Student: What surface does this nanobody cover on its target, a Mycobacterium protein of the 4'-phosphopantetheinyl transferase superfamily?

The target sequence is MVGRSGAVRSVGIDAEPHDVLPNGVLDAISLPAERAELSRSMPAGLHWDRILFCAKEATYKAWFPLTERWLGFEDAHITFDADASGMTGRFRSRILIDPSALSGPPLTTLSGRWSVERGLVLTAIVL

The starting nanobody is QVQLQESGGGLVQPGGSLRLSCAASGTIENKARLGWYRQAPGKERELVASINILDSAAYAESVEGRFTISRDNVKNTLYLQMNSLKPEDTAMYYCRDGDTNSWGQGTQVTVSS

Predicted starting complex, target first:
């Protein structure tokens, strides 16, 4: 694979077991709107609580090197799309606080991909 | 509001180690993130390390591989193990409860020969 030389600004990757989050964790890491969206709109048979957590972690990992500022779980609103397989897709992380970076354009929205394979959830953001 | 009290700072030679503690007045088990910041003279306060509710940690590039954040949910205490200390690590160190935006009093770390 030939990457764009000098083009990658940041990367955030997370891998999680594909299983429910422990009791109480979803409420601690999600917005009410995210919980409503997951229960209403997403393919059955996946642990969307874990996928959301995985996407939030990828978001923080992409965010922190560019800002060196705290990003709480409540500071990003994540929305998901699934492709036809229902086992992969995209997500968008809308930043809800000051999106300014130390250099370069602000981080208003970060785009990523998610997948579920072989008992793992993977999320990745490349900026 | 949760009260935070840091300890474990001190004077240490380059290459040395210190372990900072942050005792919380309330439970930390259900906090979404906890963290350590530092502030050197004349500089802004910067995030050094954070740990989330599933014990996954993130570090500033300048300390990665040398510092380790951890917590003890029974003692309601957050730790920062600092190894291979450098003069650039000299700062006042603060802990933070990200859910309530609470700060501790700070503990001074000075790395000097």
């Amino acid at each position: 694979m030939v990457g764009r030389s000098g083009a990658v600004r940041s990367v955030g990757i997370d891998a999680e077991p594909h299983d429910v989050l422990p009791n109480g964790v979803l409420d601690a890491i999600s917005l009410p709107a995210e919980r409503a969206e997951l229960s209403r709109s997403m393919p059955a048979g996946l642990h969307w609580d874990r996928i959301l957590f995985c996407a939030k972690e990828a978001t923080y990992k992409a965010w922190f090197p560019l800002t060196e500022r705290w990003l709480g779980f409540e500071d990003a609103h994540i929305t998901f799309d699934a492709d036809a397989s229902g086992m992969t897709g995209r997500f968008r992380s809308r930043i809800l606080i000051d999106p300014s970076a130390l250099s370069g354009p602000p981080l208003t929205t970060l785009s990523g991909r998610w997948s579920v394979e072989r008992g793992l959830v993977l999320t990745a953001i490349v900026l | 509001q949760v009260q935070l009290q840091e300890s474990g700072g001190g004077l240490v030679q380059p290459g040395g180690s210190l372990r900072l503690s942050c005792a919380a007045s309330g439970t930390i088990e259900n906090k979404a993130r906890l963290g350590w910041y530092r502030q050197a003279p004349g500089k802004e306060r910067e995030l050094v390390a954070s740990i989330n509710i599933l014990d996954s940690a993130a570090y500033a590039e300048s300390v990665e591989g040398r510092f380790t954040i951890s917590r003890d949910n029974v003692k309601n205490t957050l730790y920062l193990q600092m190894n291979s200390l450098k003069p650039e690590d000299t700062a006042m160190y603060y802990c933070r409860d990200g859910d309530t935006n609470s700060w501790g009093q700070g503990t001074q770390v000075t790395v000097s020969s």

Tutor: It covers a patch of helices and loops rich in aromatic side chains. Numbering runs sequentially along each chain, with no antibody scheme. The target's Phe53, Tyr60, Phe64, Trp70 and Phe73 lie there, along with Pro22, Val25 and the acidic Glu57. Every structure and outcome here comes from prediction, not from an assay.

Student: Is the L34A variant worth synthesizing for tighter binding?

Tutor: No, it is predicted to bind worse. The binder's Leu34, in CDR1, only grazes the target's Trp70, and alanine loses that touch. The pose shifts: new contacts form with the target's Phe53 and Leu71, but the binder's Tyr37 leaves Trp70 and its Asn52 loses a hydrogen bond to Glu57. Leucine may help support the binding face.

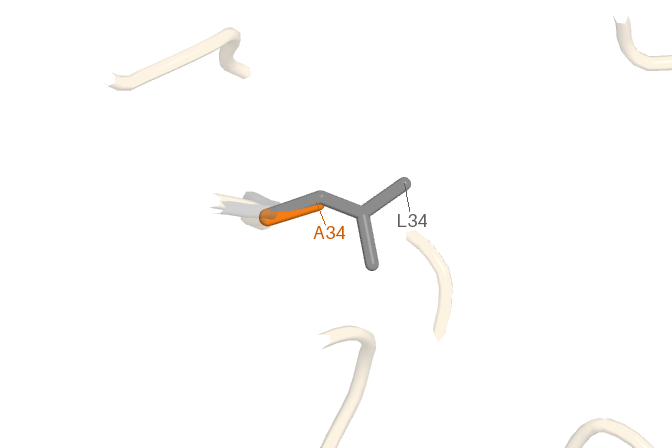
L34A, with the old binder laid onto the new pose, shows the old side chain in gray and the new in orange, with no target residue (blue in other close-ups) near enough to draw. In every panel, a dashed line is a polar contact in that particular model; the description keeps to bonds found in a majority of the models.

Student: Is binding preserved, improved or reduced following S50L?

Tutor: Greatly reduced, in the prediction. The binder's Ser50, in CDR2, hydrogen-bonds to the target's Tyr60, while the leucine variant has no reliable pose. Leucine lacks the hydroxyl and needs more room, and either could matter.

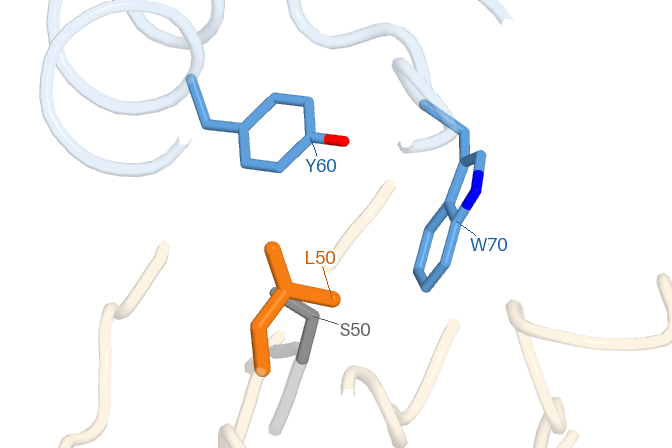
S50L is shown with the target's Tyr60 and Trp70.

Student: Which way does binding move with S50Q+L54I?

Tutor: Sharply downward, as modelled, with no dependable pose. Glutamine can hydrogen-bond, but may be too long to replace serine beside Tyr60. The binder's Leu54, also in CDR2, rests against the target's Pro22, Val25 and Phe53, where isoleucine offers a different shape. The two effects cannot be separated.

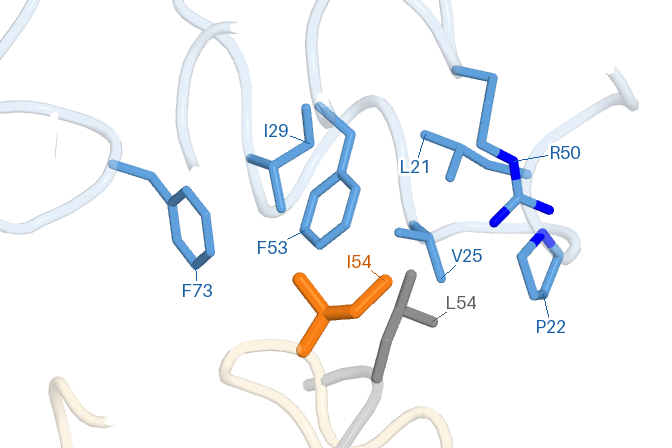
L54I is shown with target residues including Pro22, Val25 and Phe53.

Student: Would S50F+G98I be worth making?

Tutor: No, predicted binding is far worse, and the placement is uncertain. Phenylalanine removes the hydroxyl that bonds to Tyr60, while isoleucine adds bulk at the binder's Gly98, a CDR3 residue that skims the target's Trp70. This pair alone cannot apportion the loss.

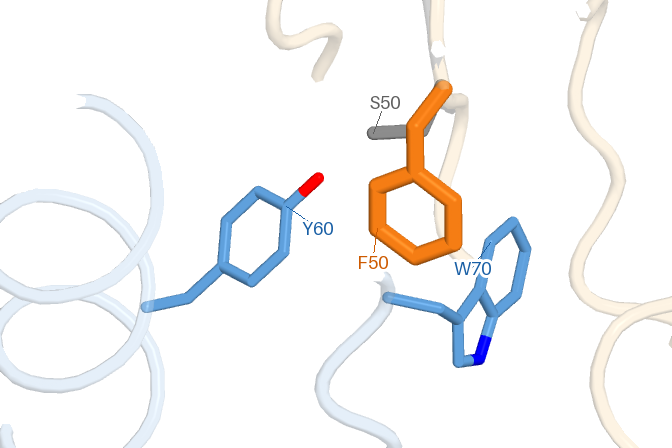
S50F, laid onto the earlier design's pose, is shown with the target's Tyr60 and Trp70.

Student: Does R33P+L34H preserve, improve or reduce binding?

Tutor: It reduces predicted binding severely, leaving no trustworthy pose. The binder's Arg33, in CDR1, forms a salt bridge with the target's Glu57 and lies against Tyr60, Trp70 and Phe73. Proline has neither that charge nor that reach, and histidine puts a polar ring in place of Leu34. Either might contribute.

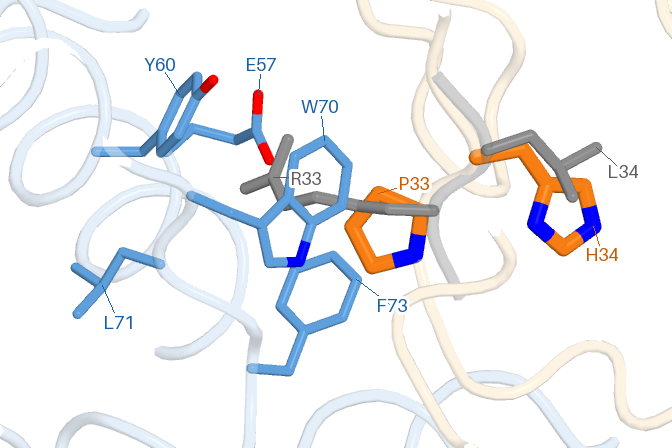
R33P and L34H are shown with the target's Glu57, Tyr60, Trp70 and Phe73.

Student: In which direction does N30G+I53V take binding?

Tutor: Neither; the prediction stays about level, and the parent is kept. In CDR1, the binder's Asn30 just brushes the target's Ala28, and glycine makes no lasting contact. In CDR2, its Ile53 leans on the target's Val25, while valine only grazes Val25 and Ile29. These contacts seem to matter little, unless the changes offset each other.

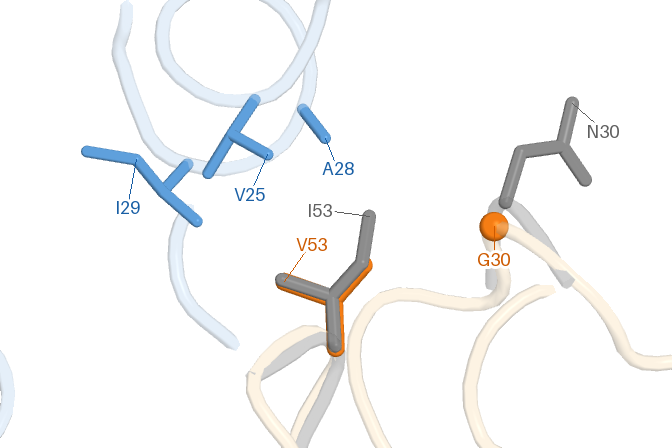
N30G and I53V are shown with the target's Val25, Ala28 and Ile29.

Student: Is S50F alone worth synthesizing?

Tutor: No, it is expected to bind far worse. With no credible pose here either, this change is enough for a large loss without G98I. Every replacement for Ser50 has been larger, which suggests that the space beside the target's Tyr60 suits a small hydrogen-bonding residue.

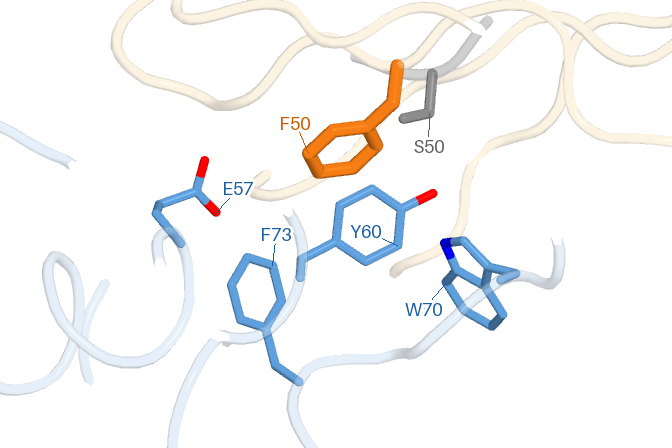
S50F is shown with the target's Glu57, Tyr60, Trp70 and Phe73.

Student: Is binding preserved, improved or reduced by G35N?

Tutor: Heavily reduced, by prediction. The binder's Gly35, in CDR1, makes only glancing contact with the target's Trp70, and the variant cannot be placed with confidence. Having no side chain may be what leaves room for the tryptophan ring.

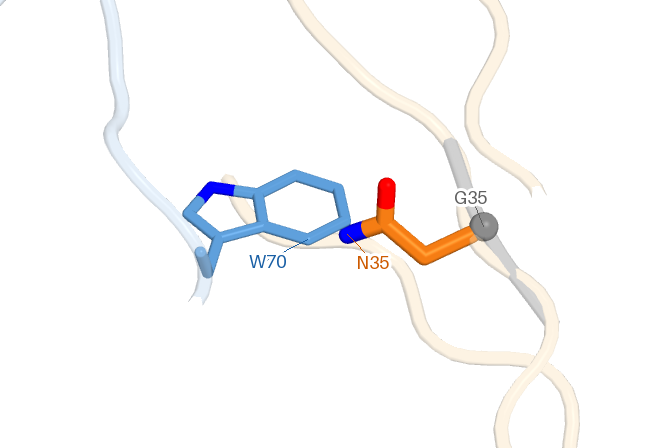
G35N, laid onto the earlier design's pose, is shown with the target's Trp70.

Student: What is the direction for R33T?

Tutor: Downward: modelled binding deteriorates, and the pose is unreliable. Threonine is short and neutral, so it cannot replace the salt bridge to Glu57 and probably covers less of the surrounding aromatic rings.

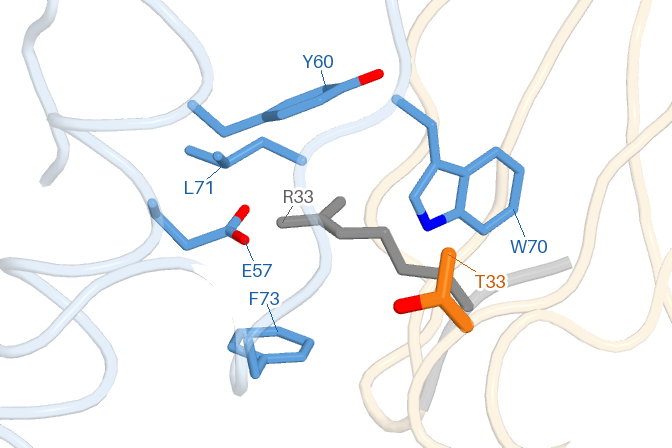
R33T is shown with the target's Glu57, Tyr60, Trp70 and Phe73.

Student: Is L54T worth making for tighter binding?

Tutor: Probably not; predicted binding looks unchanged, so the parent stays. Threonine gives up leucine's packing and only skims the target's Glu16, Arg50 and Phe53. Meanwhile the binder's Arg33 gains a hydrogen bond to the backbone of Leu71, its Asn52 settles against Glu57, and its Ile53 against Phe53. Those gains may compensate.

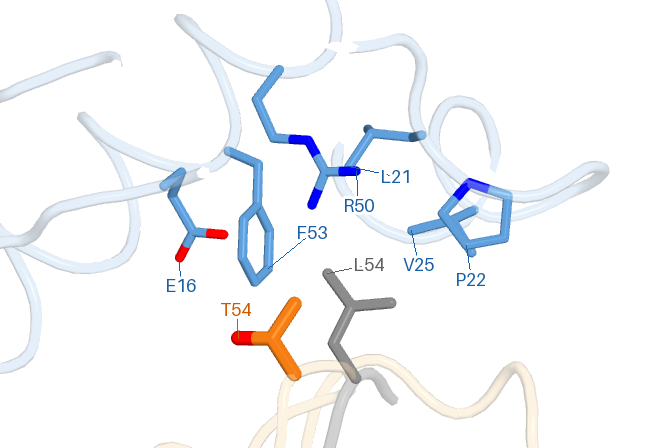
L54T is shown with target residues including Glu16, Arg50 and Phe53.

Student: Does N52L+G98K preserve, improve or reduce binding?

Tutor: It reduces computed binding drastically, and no convincing pose emerges. The binder's Asn52, in CDR2, hydrogen-bonds to the target's Glu57, which leucine's side chain cannot do. Lysine brings length and charge where Gly98 sat near Trp70. Neither change is tested alone.

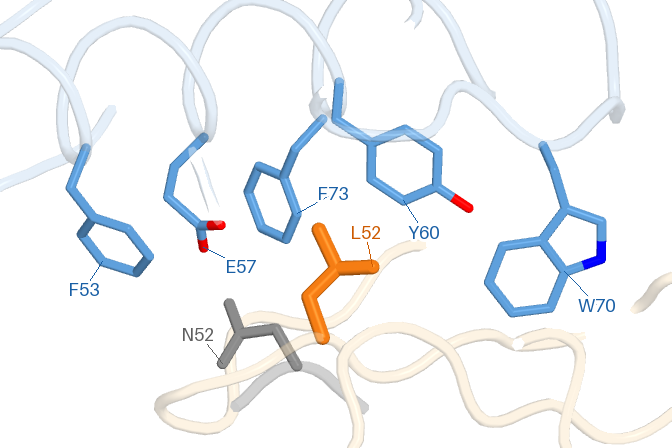
N52L is shown with target residues including Phe53, Glu57 and Tyr60.

Student: Which way does binding go with L34M?

Tutor: Upward: predicted binding improves, and this variant becomes the parent. Methionine grazes the target's Trp70 just as leucine does, so the contacts do not explain the gain. Given the alanine result, a long, flexible hydrophobic chain may support the binding face better.

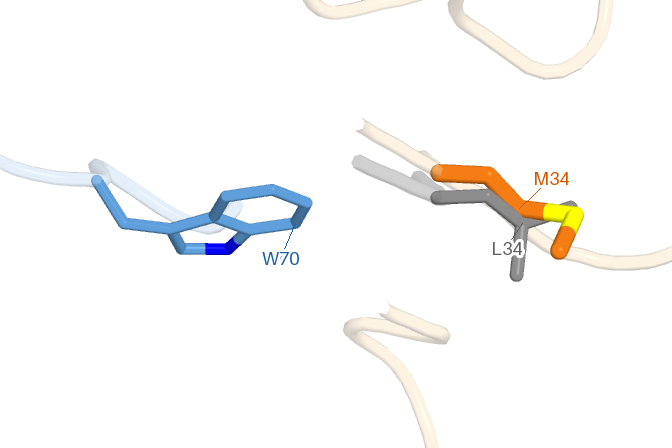
L34M is shown with the target's Trp70.

Student: On that parent, is R33S worth synthesizing?

Tutor: No, it is predicted to bind far worse, without a dependable pose. Like threonine, serine lacks both the charge to pair with Glu57 and the length to lie along Tyr60, Trp70 and Phe73. Arginine probably earns its place through both.

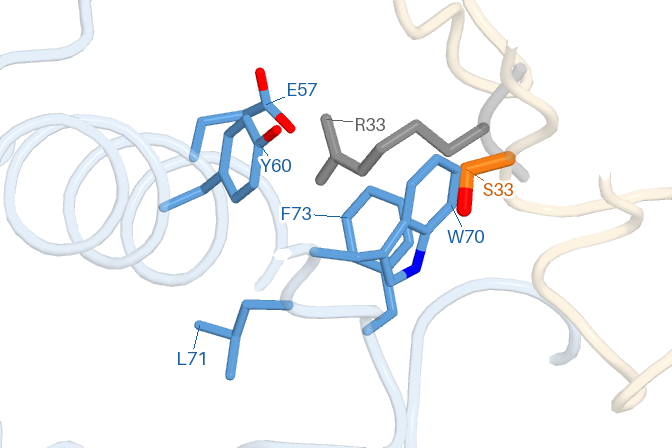
R33S is shown with the target's Glu57, Tyr60, Trp70 and Phe73.

Student: Is binding preserved, improved or reduced following L54F?

Tutor: Greatly improved, in the prediction, so this is the new parent. Phenylalanine keeps contact with the target's Pro22 and Phe53 and trades Val25 for Leu21. A broad ring plausibly fills this hydrophobic patch better.

Elsewhere, the binder's Ile53 meets Phe53, and its Asn52 rests on Glu57 instead of Phe53 and Phe73. The backbone of its Glu61 hydrogen-bonds to the target's Glu68, and its Glu46 no longer sits near that like charge. These shifts may help too.

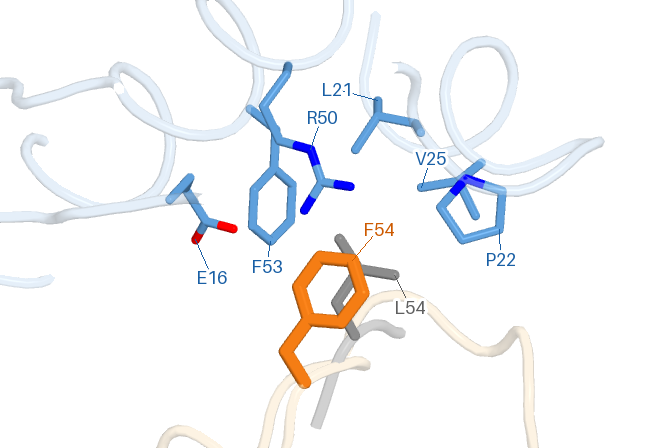
L54F is shown with target residues including Leu21, Pro22, Val25 and Phe53.

Student: What direction does binding take with F54G?

Tutor: Steeply downward, as modelled. Glycine keeps none of the ring's contacts with Leu21, Pro22 and Phe53, and a new hydrogen bond from the binder's Ser56 to the target's Lys61 does not make up for it. Threonine was tolerated in place of leucine, but this comparison is against phenylalanine, and glycine may also loosen the loop.

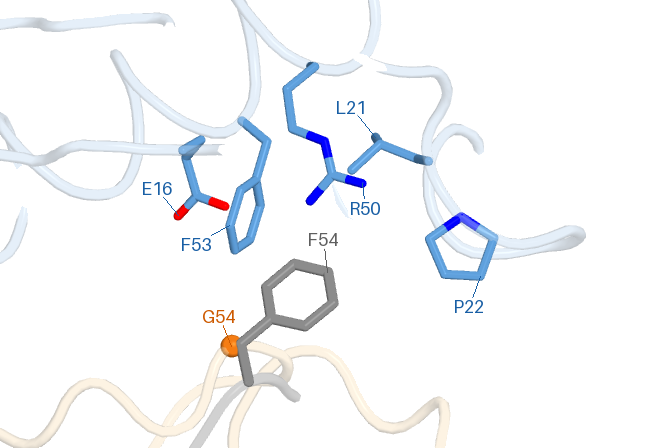
F54G is shown with target residues including Leu21, Pro22 and Phe53.

Student: Would A32V+A58L be worth making?

Tutor: Yes, likely so: predicted binding improves, and both changes are kept. In CDR1, the binder's Ala32 touches the target's Phe73, and valine adds Ala28 and Ile29. In CDR2, its Ala58 touches Phe64, and leucine adds Tyr60 and Lys61. Both appear to extend existing nonpolar contact, but neither can be credited alone.

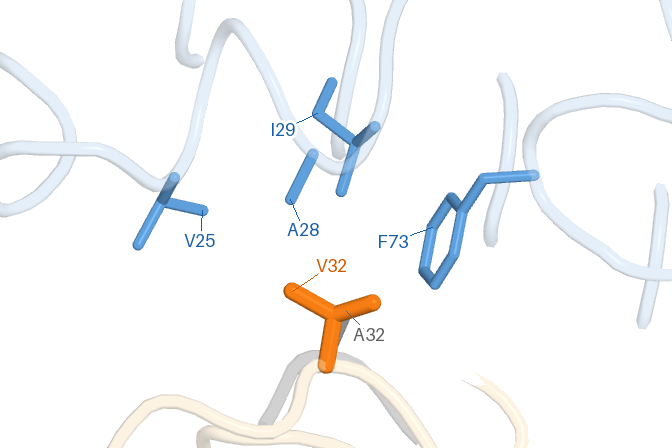
A32V is shown with the target's Val25, Ala28, Ile29 and Phe73.

Student: Which design comes out best overall?

Tutor: The one carrying A32V+L34M+L54F+A58L. It has a confidently modelled interface and is predicted to bind far better than the start.

Its sequence is QVQLQESGGGLVQPGGSLRLSCAASGTIENKVRMGWYRQAPGKERELVASINIFDSALYAESVEGRFTISRDNVKNTLYLQMNSLKPEDTAMYYCRDGDTNSWGQGTQVTVSS

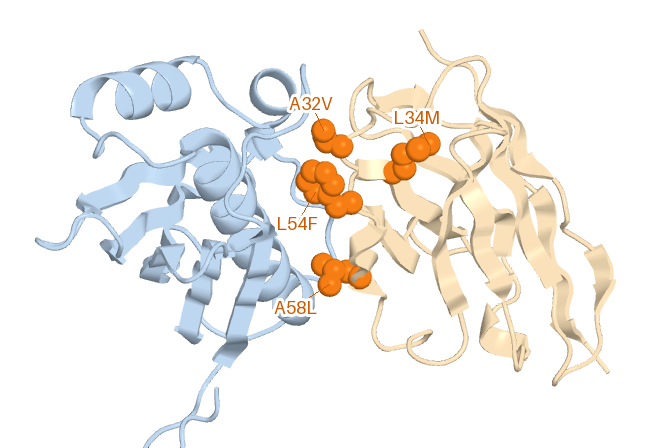
The whole final complex is shown with the target in pale blue, the binder in pale orange and the side chains that differ from the start as orange spheres.

Student: So what does this target want from a binder?

Tutor: The predictions favor a polar core with hydrophobic packing around it. On the binder, that means long, positive Arg33 paired with the target's Glu57, small Ser50 bonding to Tyr60, and probably Asn52 bonding to Glu57. Around these, they favor aromatic Phe54 against the target's Leu21, Pro22, Arg50 and Phe53, methionine at position 34, and Val32 together with Leu58. The binder's Tyr37, Leu47 and Arg96 enclose the target's Trp70, though none is varied here.

They disfavor short side chains at binder position 33, bulk at 50, asparagine in place of Gly35, alanine at 34 and glycine at 54. Added size appears to pay where it extends a nonpolar contact and leaves the polar core intact.